# Tuning a nanobody against a sugar phosphotransferase

The target, a protein-N(Pi)-phosphohistidine--sugar phosphotransferase from Vibrionaceae: MSNTQEMNEDFEKIIISIVSYSGEAKGYAYEALSLSEEGKFDEVDAMMEQCNVSVRKAHAVQTDLIRQEICGEKIVVSMIMVHAQDHLMTTLSERELIRKMIEQNRRLHRLEQALLNK

The starting binder, a 121-residue nanobody: QVQLVETGGGLVQPGGSLRLSCTASGFKFSYHLMNWVRQAPGKGLEWLSSILPDGSYKLYADSVKGRFTISRDNAKNTLYLQMNSLQPDDTAVYFCAKGALAGKVEQFDYWGQGTQVTVSS

A model of the two together, with the target as the first chain:
């Protein structure tokens, strides 16, 4: 009985960590976008690296779950696991879109500076 | 500079209640899983509870389930622990901590200084 409770809690904590790392990454990406709107591009790069670190941590957890399944360990798919995957996938998608938006903000900043120097 | 500052500790009689607060600064509080941990005299660190960044899911150690409630107010960058039905073995220093892996206290990266809770009969 205590072993069953510990296994459920450990699995739940693993799934929750994917949500947690994905949220961190999302927060860093949106902060980087805000910095790019302010023209603070040196800070943008540092913030995007923090985003990448959090994404790698979320992927490491997901990879460990995939390895357990490949090695014959049966993993029960739950709604919480589906929810965690949704958080990770939306984070990956938003990060890539934010990268494109940051590049547009870099170009806009350069054009604005060129116009002001006229 | 990440800072976590706990308040709300004190002396309480058995059966009493306390509400702890933890004010966060130096990071985007609303994006991080937050934790409560305690250390009783002469004992190791005991993870108590974690809460998702948006508050949508909460985890509790068996020792406090049903008596303690974790919550957060992201607009105020504040984490809470409501402690009811306190007993003498709840006497400890209570810490709030930032860390993504619920229950893995050795991997938490930022800690408050702690607040003393004493339950005396």
């Amino acid at each position: 009985m205590s072993n069953t409770q510990e296994m459920n809690e450990d699995f739940e904590k693993i799934i929750i960590s994917i949500v947690s790392y994905s949220g961190e990454a999302k927060g860093y990406a949106y902060e980087a976008l805000s910095l790019s709107e302010e023209g603070k591009f040196d800070e943008v790069d540092a913030m995007m690296e923090q985003c990448n670190v959090s994404v790698r941590k979320a992927h490491a957890v997901q990879t460990d779950l995939i390895r357990q399944e490949i090695c014959g360990e049966k993993i029960v798919v739950s709604m919480i696991m589906v929810h965690a995957q949704d958080h990770l996938m939306t984070t990956l998608s938003e990060r890539e879109l934010i990268r494109k938006m940051i590049e547009q903000n870099r170009r806009l900043h350069r054009l604005e500076q060129a116009l002001l120097n006229k | 500079q990440v800072q976590l500052v706990e308040t709300g500790g004190g002396l309480v009689q058995p059966g009493g209640s306390l509400r702890l607060s933890c004010t966060a600064s130096g990071f985007k509080f609303s994006y991080h899983l937050m934790n409560w941990v305690r250390q009783a005299p002469g004992k190791g660190l005991e993870w108590l509870s974690s809460i998702l960044p948006d508050g949508s899911y909460k985890l509790y150690a068996d020792s406090v389930k049903g008596r303690f409630t974790i919550s957060r107010d992201n607009a105020k960058n504040t984490l809470y622990l409501q402690m009811n039905s306190l007993q003498p073995d709840d006497t400890a220093v209570y810490f709030c901590a930032k860390g993504a892996l619920a229950g893995k206290v050795e991997q938490f990266d930022y800690w408050g200084q702690g607040t003393q809770v004493t339950v005396s009969s």

The site lies mostly along a helical stretch of the target. Target Glu9, Glu12 and Lys13 mark one end, Ile16, Val19, Ser20 and Tyr21 the middle, and Glu24, Gly27, Tyr28 and Glu31 the other end. All three binding loops, CDR1, CDR2 and CDR3, reach it.

The structures here are models, and every effect on binding is a computed estimate, untested by experiment. Numbering runs sequentially along each chain and follows no antibody scheme. Each variant is made from the running best, initially the starting design, and compared with it.

## The loops along the helix

Binder Ala102, in CDR3, rests against target Lys13. Would swapping the running best for the Ala102Gln variant improve the design? No, the prediction is a large setback. The variant has no reliable modeled placement on the target, so its contacts cannot tell us why.

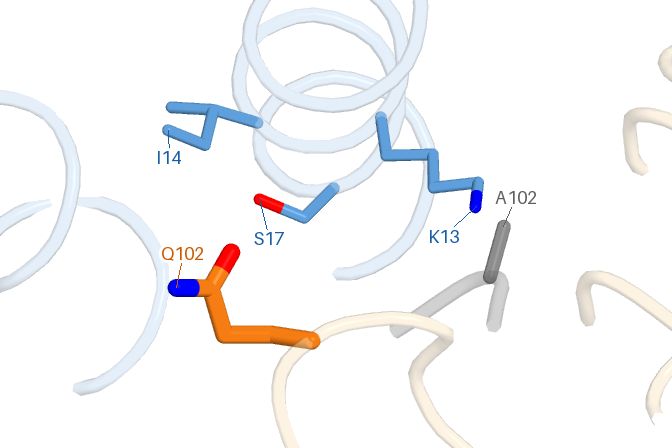
Ala102Gln laid onto the earlier pose, with the old side chain in gray, the new one in orange, and target Lys13, Ile14 and Ser17 in blue. Dashes in these pictures mark polar contacts in a single prediction; the description keeps to bonds found in a majority of the models.

Binder Tyr31 lies over target Gly23 and Gly27, binder Leu52 meets target Ile16 and Val19, and binder Leu59 touches target Glu12 and Ile16. Does Tyr31Ile + Leu52Phe + Leu59Lys damage binding? It doesn't; predicted binding is stable. The isoleucine moves to target Lys26, the phenylalanine adds target His83, and the lysine forms a salt bridge with target Glu12 while losing Ile16. Gains and losses may cancel, and the starting design stays.

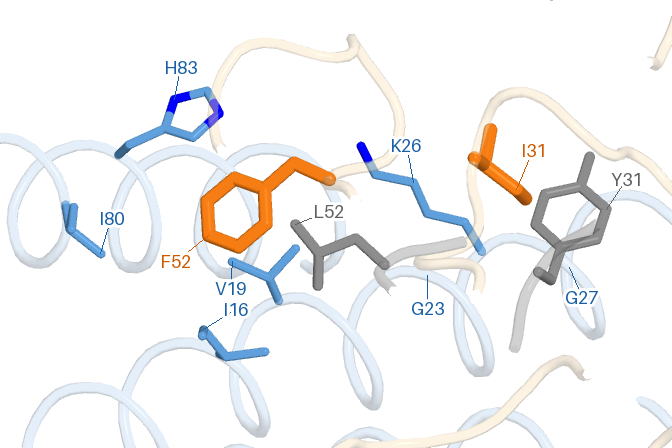
Leu52Phe and Tyr31Ile with target Ile16, Val19, Gly23, Lys26, Gly27 and His83.

In CDR1, binder Lys28 forms a salt bridge with target Glu31. What is the call on Lys28His: keep, cut or indifferent? Indifferent; modeled binding is flat, and lysine stays. Histidine gives up the charge pair and leans on target Gly27, suggesting that this bridge at the edge of the site is replaceable.

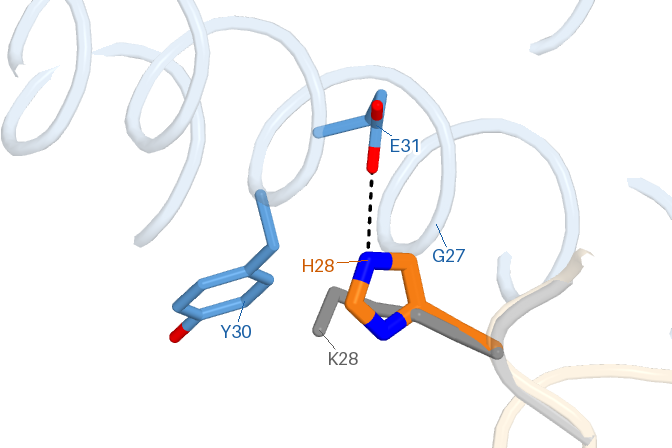
Lys28His near target Gly27, Tyr30 and Glu31, with the old binder laid onto the new pose.

Binder Leu33, also in CDR1, sits against target Ser20. Does Leu33Ile leave binding increased, decreased or unchanged? Sharply decreased, the prediction says, and no dependable pose emerges. The two side chains are isomers, so shape is the likely issue: isoleucine branches closer to the backbone and may fit poorly here.

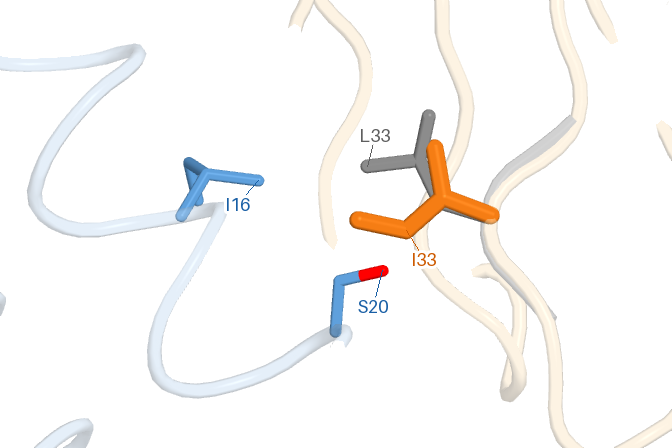
Leu33Ile laid onto the earlier pose, beside target Ile16 and Ser20.

## CDR3 and its company in the other loops

The methyl group of binder Ala100 touches target Tyr21. How does Ala100Met affect binding? Unfavorably: binding is expected to suffer. The variant's placement is uncertain, but a long side chain plausibly crowds a spot where CDR3 runs close to the helix.

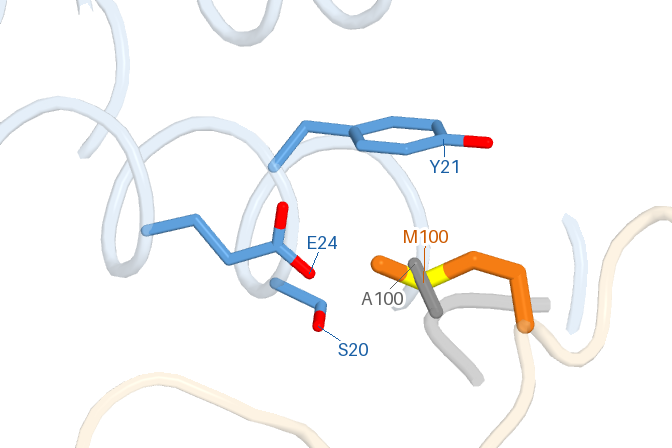
Ala100Met with target Ser20, Tyr21 and Glu24.

Binder Lys28 pairs with target Glu31, binder Lys98 has no lasting target contact, and binder Ala100 meets target Tyr21. Would Lys28Arg + Lys98Gly + Ala100Arg improve on the running best? No, it is a large predicted setback, without a trustworthy pose. Crowding at position 100 would agree with the methionine result, though glycine could also loosen the base of CDR3. The three effects cannot be separated.

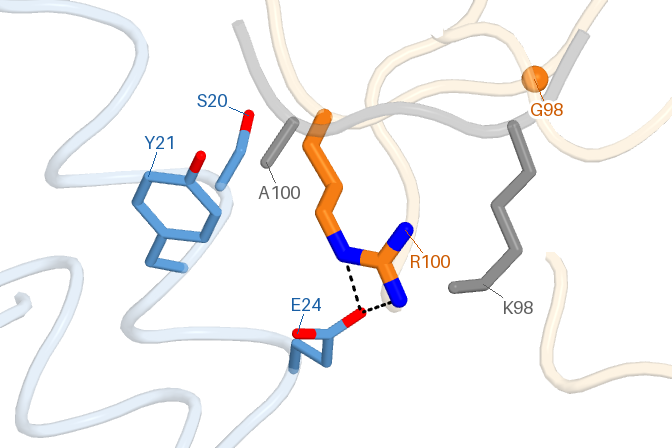
Ala100Arg and Lys98Gly with target Ser20, Tyr21 and Glu24.

Binder Gly103, in CDR3, only grazes target Lys13. Does Gly103Glu hurt binding? It doesn't; predicted binding improves, and this variant becomes the running best. The glutamate forms a salt bridge with that lysine, so the gain probably comes from placing a complementary charge where there was no side chain.

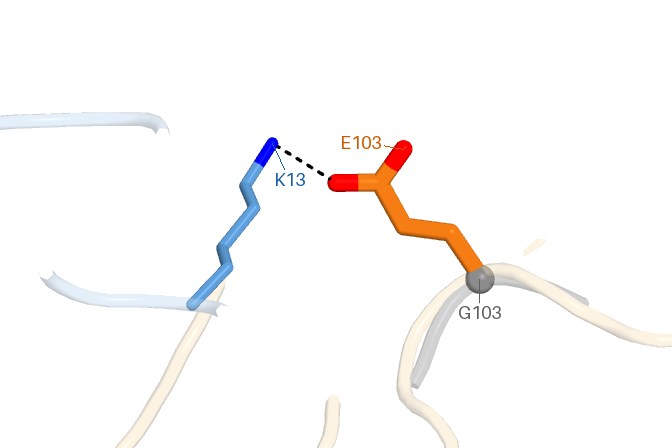
Gly103Glu beside target Lys13, with the old binder laid onto the new pose.

Binder Tyr31 now touches target Lys26, Gly27 and Tyr30, and its backbone hydrogen-bonds to that of target Glu24. Binder His32 also meets that glutamate, while binder Glu103 pairs with target Lys13. Is Tyr31His + His32Phe + Glu103Gly one to keep, cut or shrug at? Cut; computed binding is far worse. Both new rings retain the old contacts and add to them, but the salt bridge disappears. That loss may contribute, although the ring substitutions could carry costs of their own.

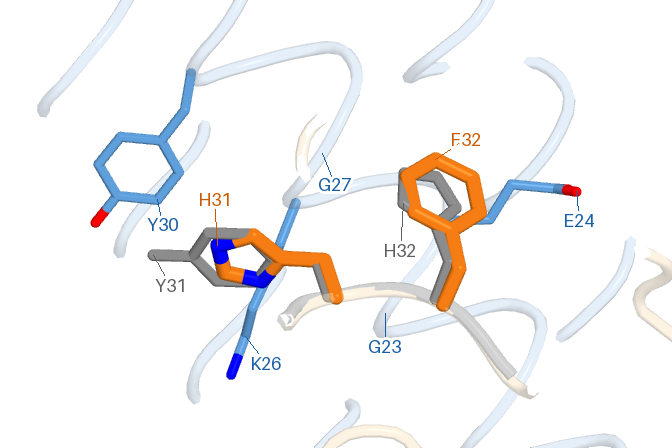
Tyr31His and His32Phe with target Gly23, Glu24, Lys26, Gly27 and Tyr30.

Tyr31His + Glu103Gly + Gln107Glu replaces the same tyrosine and bridging glutamate, along with binder Gln107, a CDR3 residue with no regular target partner. Does binding rise, fall or hold? It is predicted to fall steeply, and the model settles on no clear pose. The two substitutions shared with the previous variant are natural suspects, but neither is isolated here.

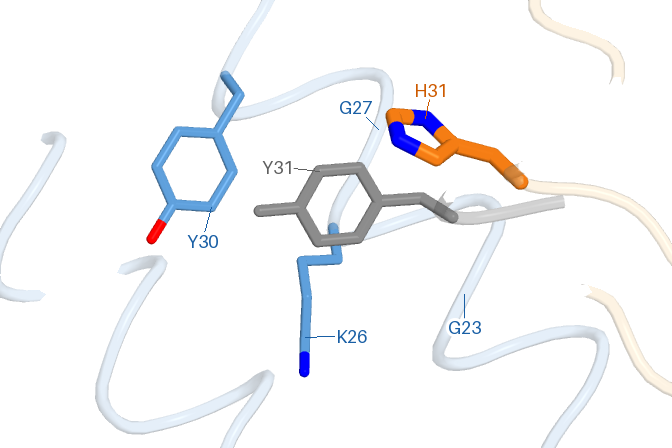
Tyr31His with target Gly23, Lys26, Gly27 and Tyr30.

In the running best, binder Ala102 makes no consistent contact with the target. What is the effect of Ala102Leu? Neutral: modeled binding is essentially unaltered, so alanine stays. Leucine reaches target Lys13, Ile14, Ser17 and Val61, but the pose shifts. Binder Lys28 regains its salt bridge, while binder Tyr31 trades target Glu24 and Lys26 for Tyr28 and a hydrogen bond to the Gly27 backbone. The rearrangement may offset the added packing.

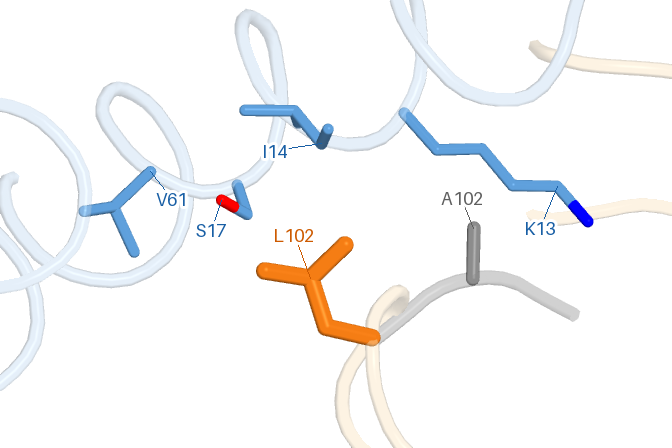
Ala102Leu among target Lys13, Ile14, Ser17 and Val61, with the old binder laid onto the new pose.

## CDR1 and the helix around target Gly27

Binder Tyr31 lies across target Lys26, Gly27 and Tyr30, binder Pro53 in CDR2 has no stable partner, and binder Glu103 holds target Lys13. Would switching to Tyr31Phe + Pro53Gln + Glu103Gly improve the design? Yes, it is a predicted improvement and the new running best, with glycine restored at 103.

The phenylalanine sits against target Gly27, Tyr28 and Glu31, and the glutamine hydrogen-bonds to the backbone of target Ser20. Binder Lys28 recovers its salt bridge, binder His32 hydrogen-bonds to target Glu24, and framework Trp47 meets target Lys13. Together these gains seem to outweigh the lost bridge from position 103, though no single substitution can claim the credit.

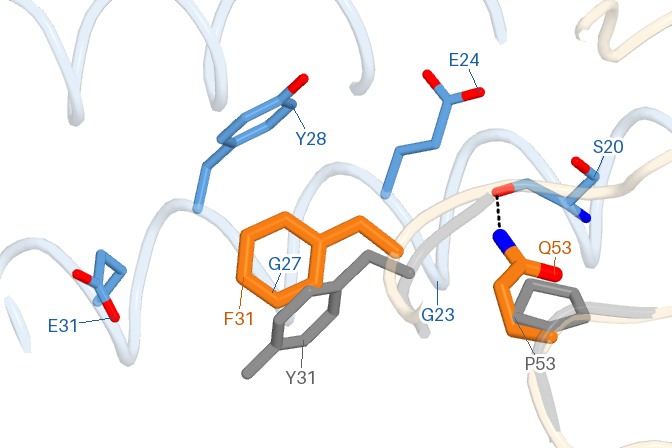
Tyr31Phe and Pro53Gln near target Ser20, Gly27, Tyr28 and Glu31, with the old binder laid onto the new pose.

Binder Phe31 now covers target Gly27, Tyr28 and Glu31, binder His32 hydrogen-bonds to target Glu24 and Tyr28, and binder Lys104 in CDR3 has no steady partner. What is the verdict on Phe31Tyr + His32Phe + Lys104Ser? Cut; predicted binding worsens. The tyrosine adds hydrogen bonds to target Glu31 and the Gly27 backbone, and the serine stays unengaged. Phenylalanine at 32 keeps the packing but cannot make histidine's hydrogen bonds, one possible source of the loss.

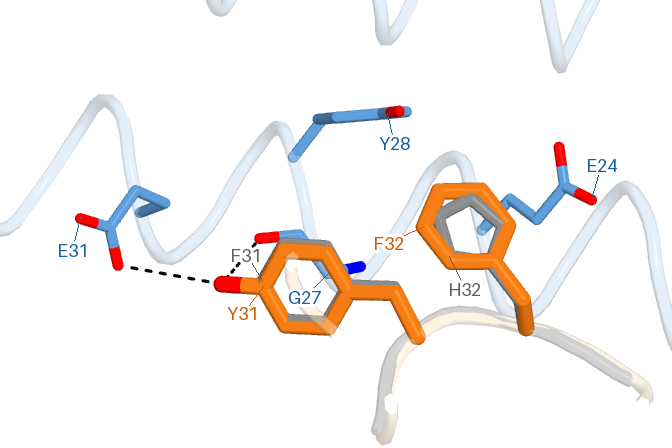
Phe31Tyr and His32Phe with target Glu24, Gly27, Tyr28 and Glu31.

Phe31Arg + Tyr57Arg + Leu101Phe replaces the ring over target Gly27, a CDR2 tyrosine touching target Glu12, Ile16 and Ile80, and a CDR3 leucine brushing target Ser17 and Tyr21. Keep, cut or indifferent? Indifferent; computed binding is flat, and the running best stands. Binder Arg31 and Arg57 form salt bridges with target Glu31 and Glu12 respectively, and binder Phe101 contacts target Ile14, Ser17, Tyr21 and Val61. Binder Lys28 loses its bridge, however, so the arginine at 31 may simply take over an existing job.

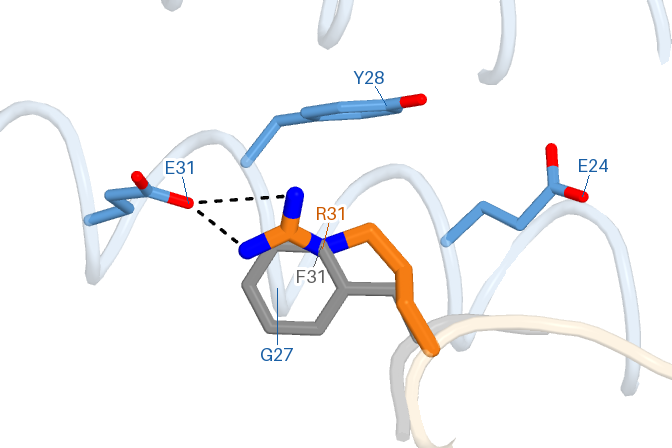
Phe31Arg with target Glu24, Gly27, Tyr28 and Glu31.

Phe31His alone changes the ring that spans target Gly27, Tyr28 and Glu31. Is binding increased, decreased or unchanged? Greatly decreased, by prediction. Histidine keeps the first two partners and hydrogen-bonds to the backbone of target Gly27, but loses Glu31. Glycine leaves an open patch on a helix, which a smaller, more polar ring probably covers less well.

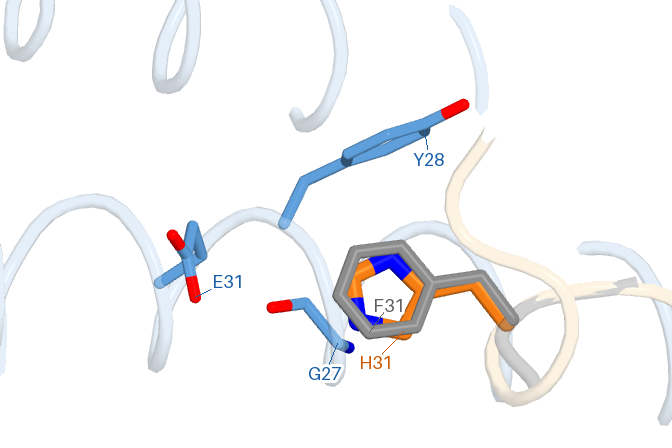
Phe31His with target Gly27, Tyr28 and Glu31.

How does binding respond when Phe31Thr puts a short, branched side chain on that same patch? Unfavorably: modeled binding suffers badly. Threonine reaches only target Gly27. Binder Lys28 also loses its salt bridge, and binder Leu52 its contact with target Ser20, hinting that the larger residue helps seat its neighbors.

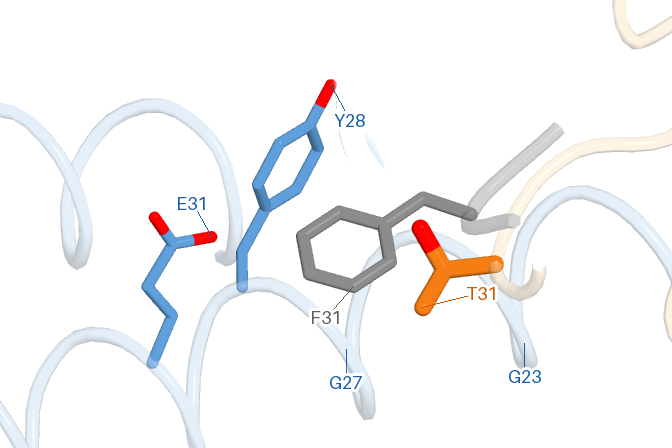
Phe31Thr with target Gly23, Gly27, Tyr28 and Glu31.

## The contact face from target Glu12 to Tyr28

Binder Leu59, in CDR2, presses against target Glu12 and Ile16. Would Leu59Val improve on the running best? No, it is a predicted setback. Valine keeps both partners and new contacts appear elsewhere, but binder Tyr57 loses its hydrogen bond and packing with target Glu12 and picks up target Ile15. The shorter side chain may support that tyrosine less well.

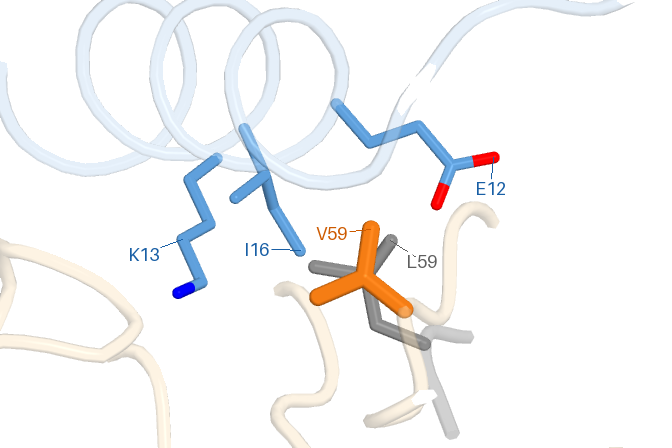
Leu59Val with target Glu12, Lys13 and Ile16.

Binder Ala102 now just skims target Lys13. Does Ala102Gln damage binding in this setting? It doesn't; binding is expected to hold steady, and alanine stays. Glutamine lies against target Tyr21 and hydrogen-bonds to it. The same substitution fares far worse in the starting design, which differs only at positions 31 and 53, so tolerance here apparently depends on how the other loops sit.

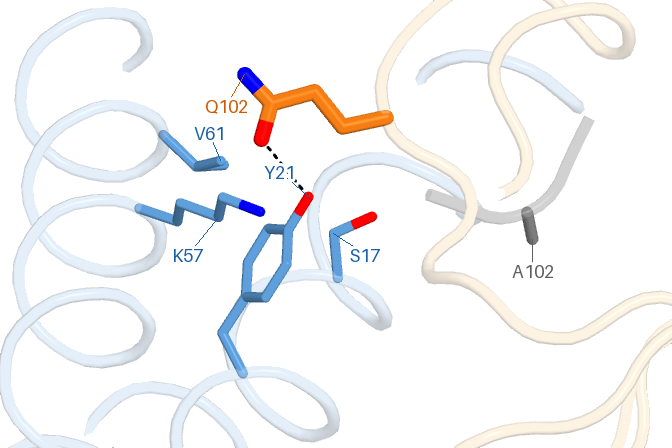
Ala102Gln near target Ser17, Tyr21, Lys57 and Val61, with the old binder laid onto the new pose.

Binder His32 both touches and hydrogen-bonds to target Glu24 and Tyr28. Is His32Tyr a keep, a cut or a toss-up? A cut; predicted binding worsens. Tyrosine retains the hydrogen bond to target Tyr28 but no longer packs there, and it loses the bond to target Glu24. As the phenylalanine variant also suggests, histidine's compact polar ring may be better suited to serving both partners.

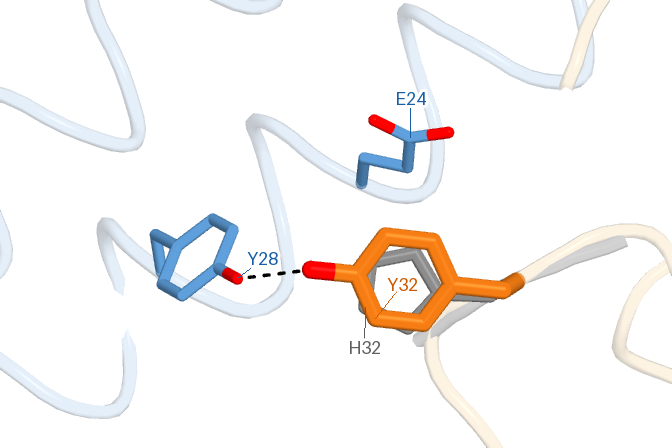
His32Tyr with target Glu24 and Tyr28.

Binder Leu101 makes only glancing contact with target Ser17 and Tyr21. With Leu101Phe alone, is binding increased, decreased or unchanged? Increased in the prediction, making this the running best. The ring settles against target Lys13, Ile14 and Ser17, and the backbone of binder Ala100 gains a hydrogen bond to target Ser20. Phenylalanine probably fills space that leucine leaves open, a benefit the two arginines may mask in the earlier combination.

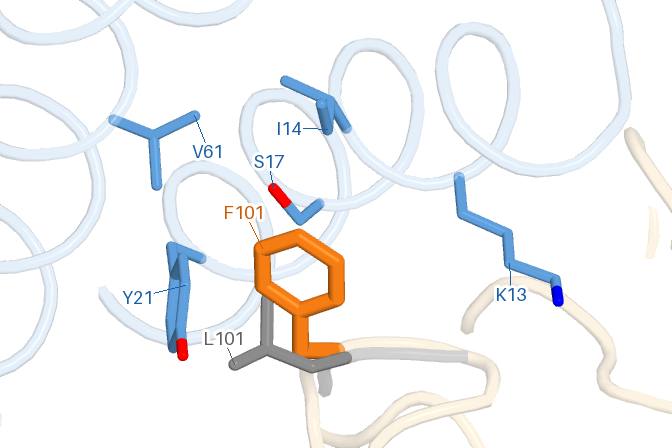
Leu101Phe with target Lys13, Ile14, Ser17, Tyr21 and Val61.

## The whole interface

The best design overall carries Tyr31Phe + Pro53Gln + Leu101Phe: QVQLVETGGGLVQPGGSLRLSCTASGFKFSFHLMNWVRQAPGKGLEWLSSILQDGSYKLYADSVKGRFTISRDNAKNTLYLQMNSLQPDDTAVYFCAKGAFAGKVEQFDYWGQGTQVTVSS

Its predicted binding is far better than that of the start, and its interface is modeled with confidence.

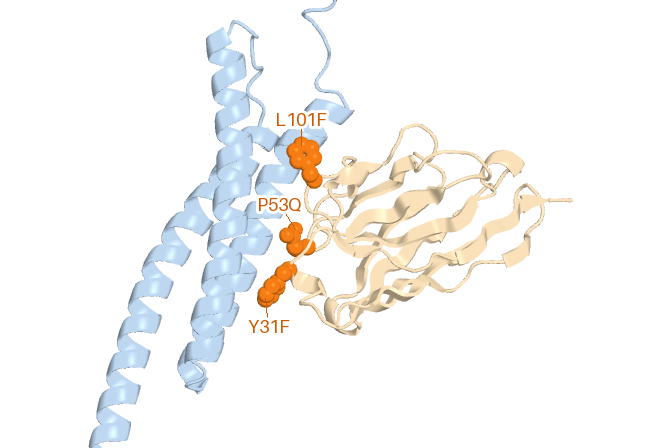
The final complex, with the target in pale blue, the binder in pale orange and the side chains that differ from the start as orange spheres.

The predictions favor a binder with two phenylalanines on the helix: one at position 31 over target Gly27, Tyr28 and Glu31, and one at 101 against target Lys13, Ile14 and Ser17. Between them, they favor histidine at 32 for its hydrogen bond to target Glu24, with leucine at 33 and a small alanine at 100 near target Ser20. Glutamine at 53 reaches that serine's backbone, though it is never tested alone. In CDR2, binder Leu52, Tyr57 and Leu59 cover target Ile16. Glutamate at 103 helps in one setting by pairing with target Lys13, but the best design does without it.

The predictions argue against histidine or threonine at 31, larger rings at 32, a long side chain at 100, and branching next to the backbone at 33 or 59. They give no reward for extra contacts at 102, and on the whole they favor side chains that fit the helix closely while leaving their neighbors' hydrogen bonds intact.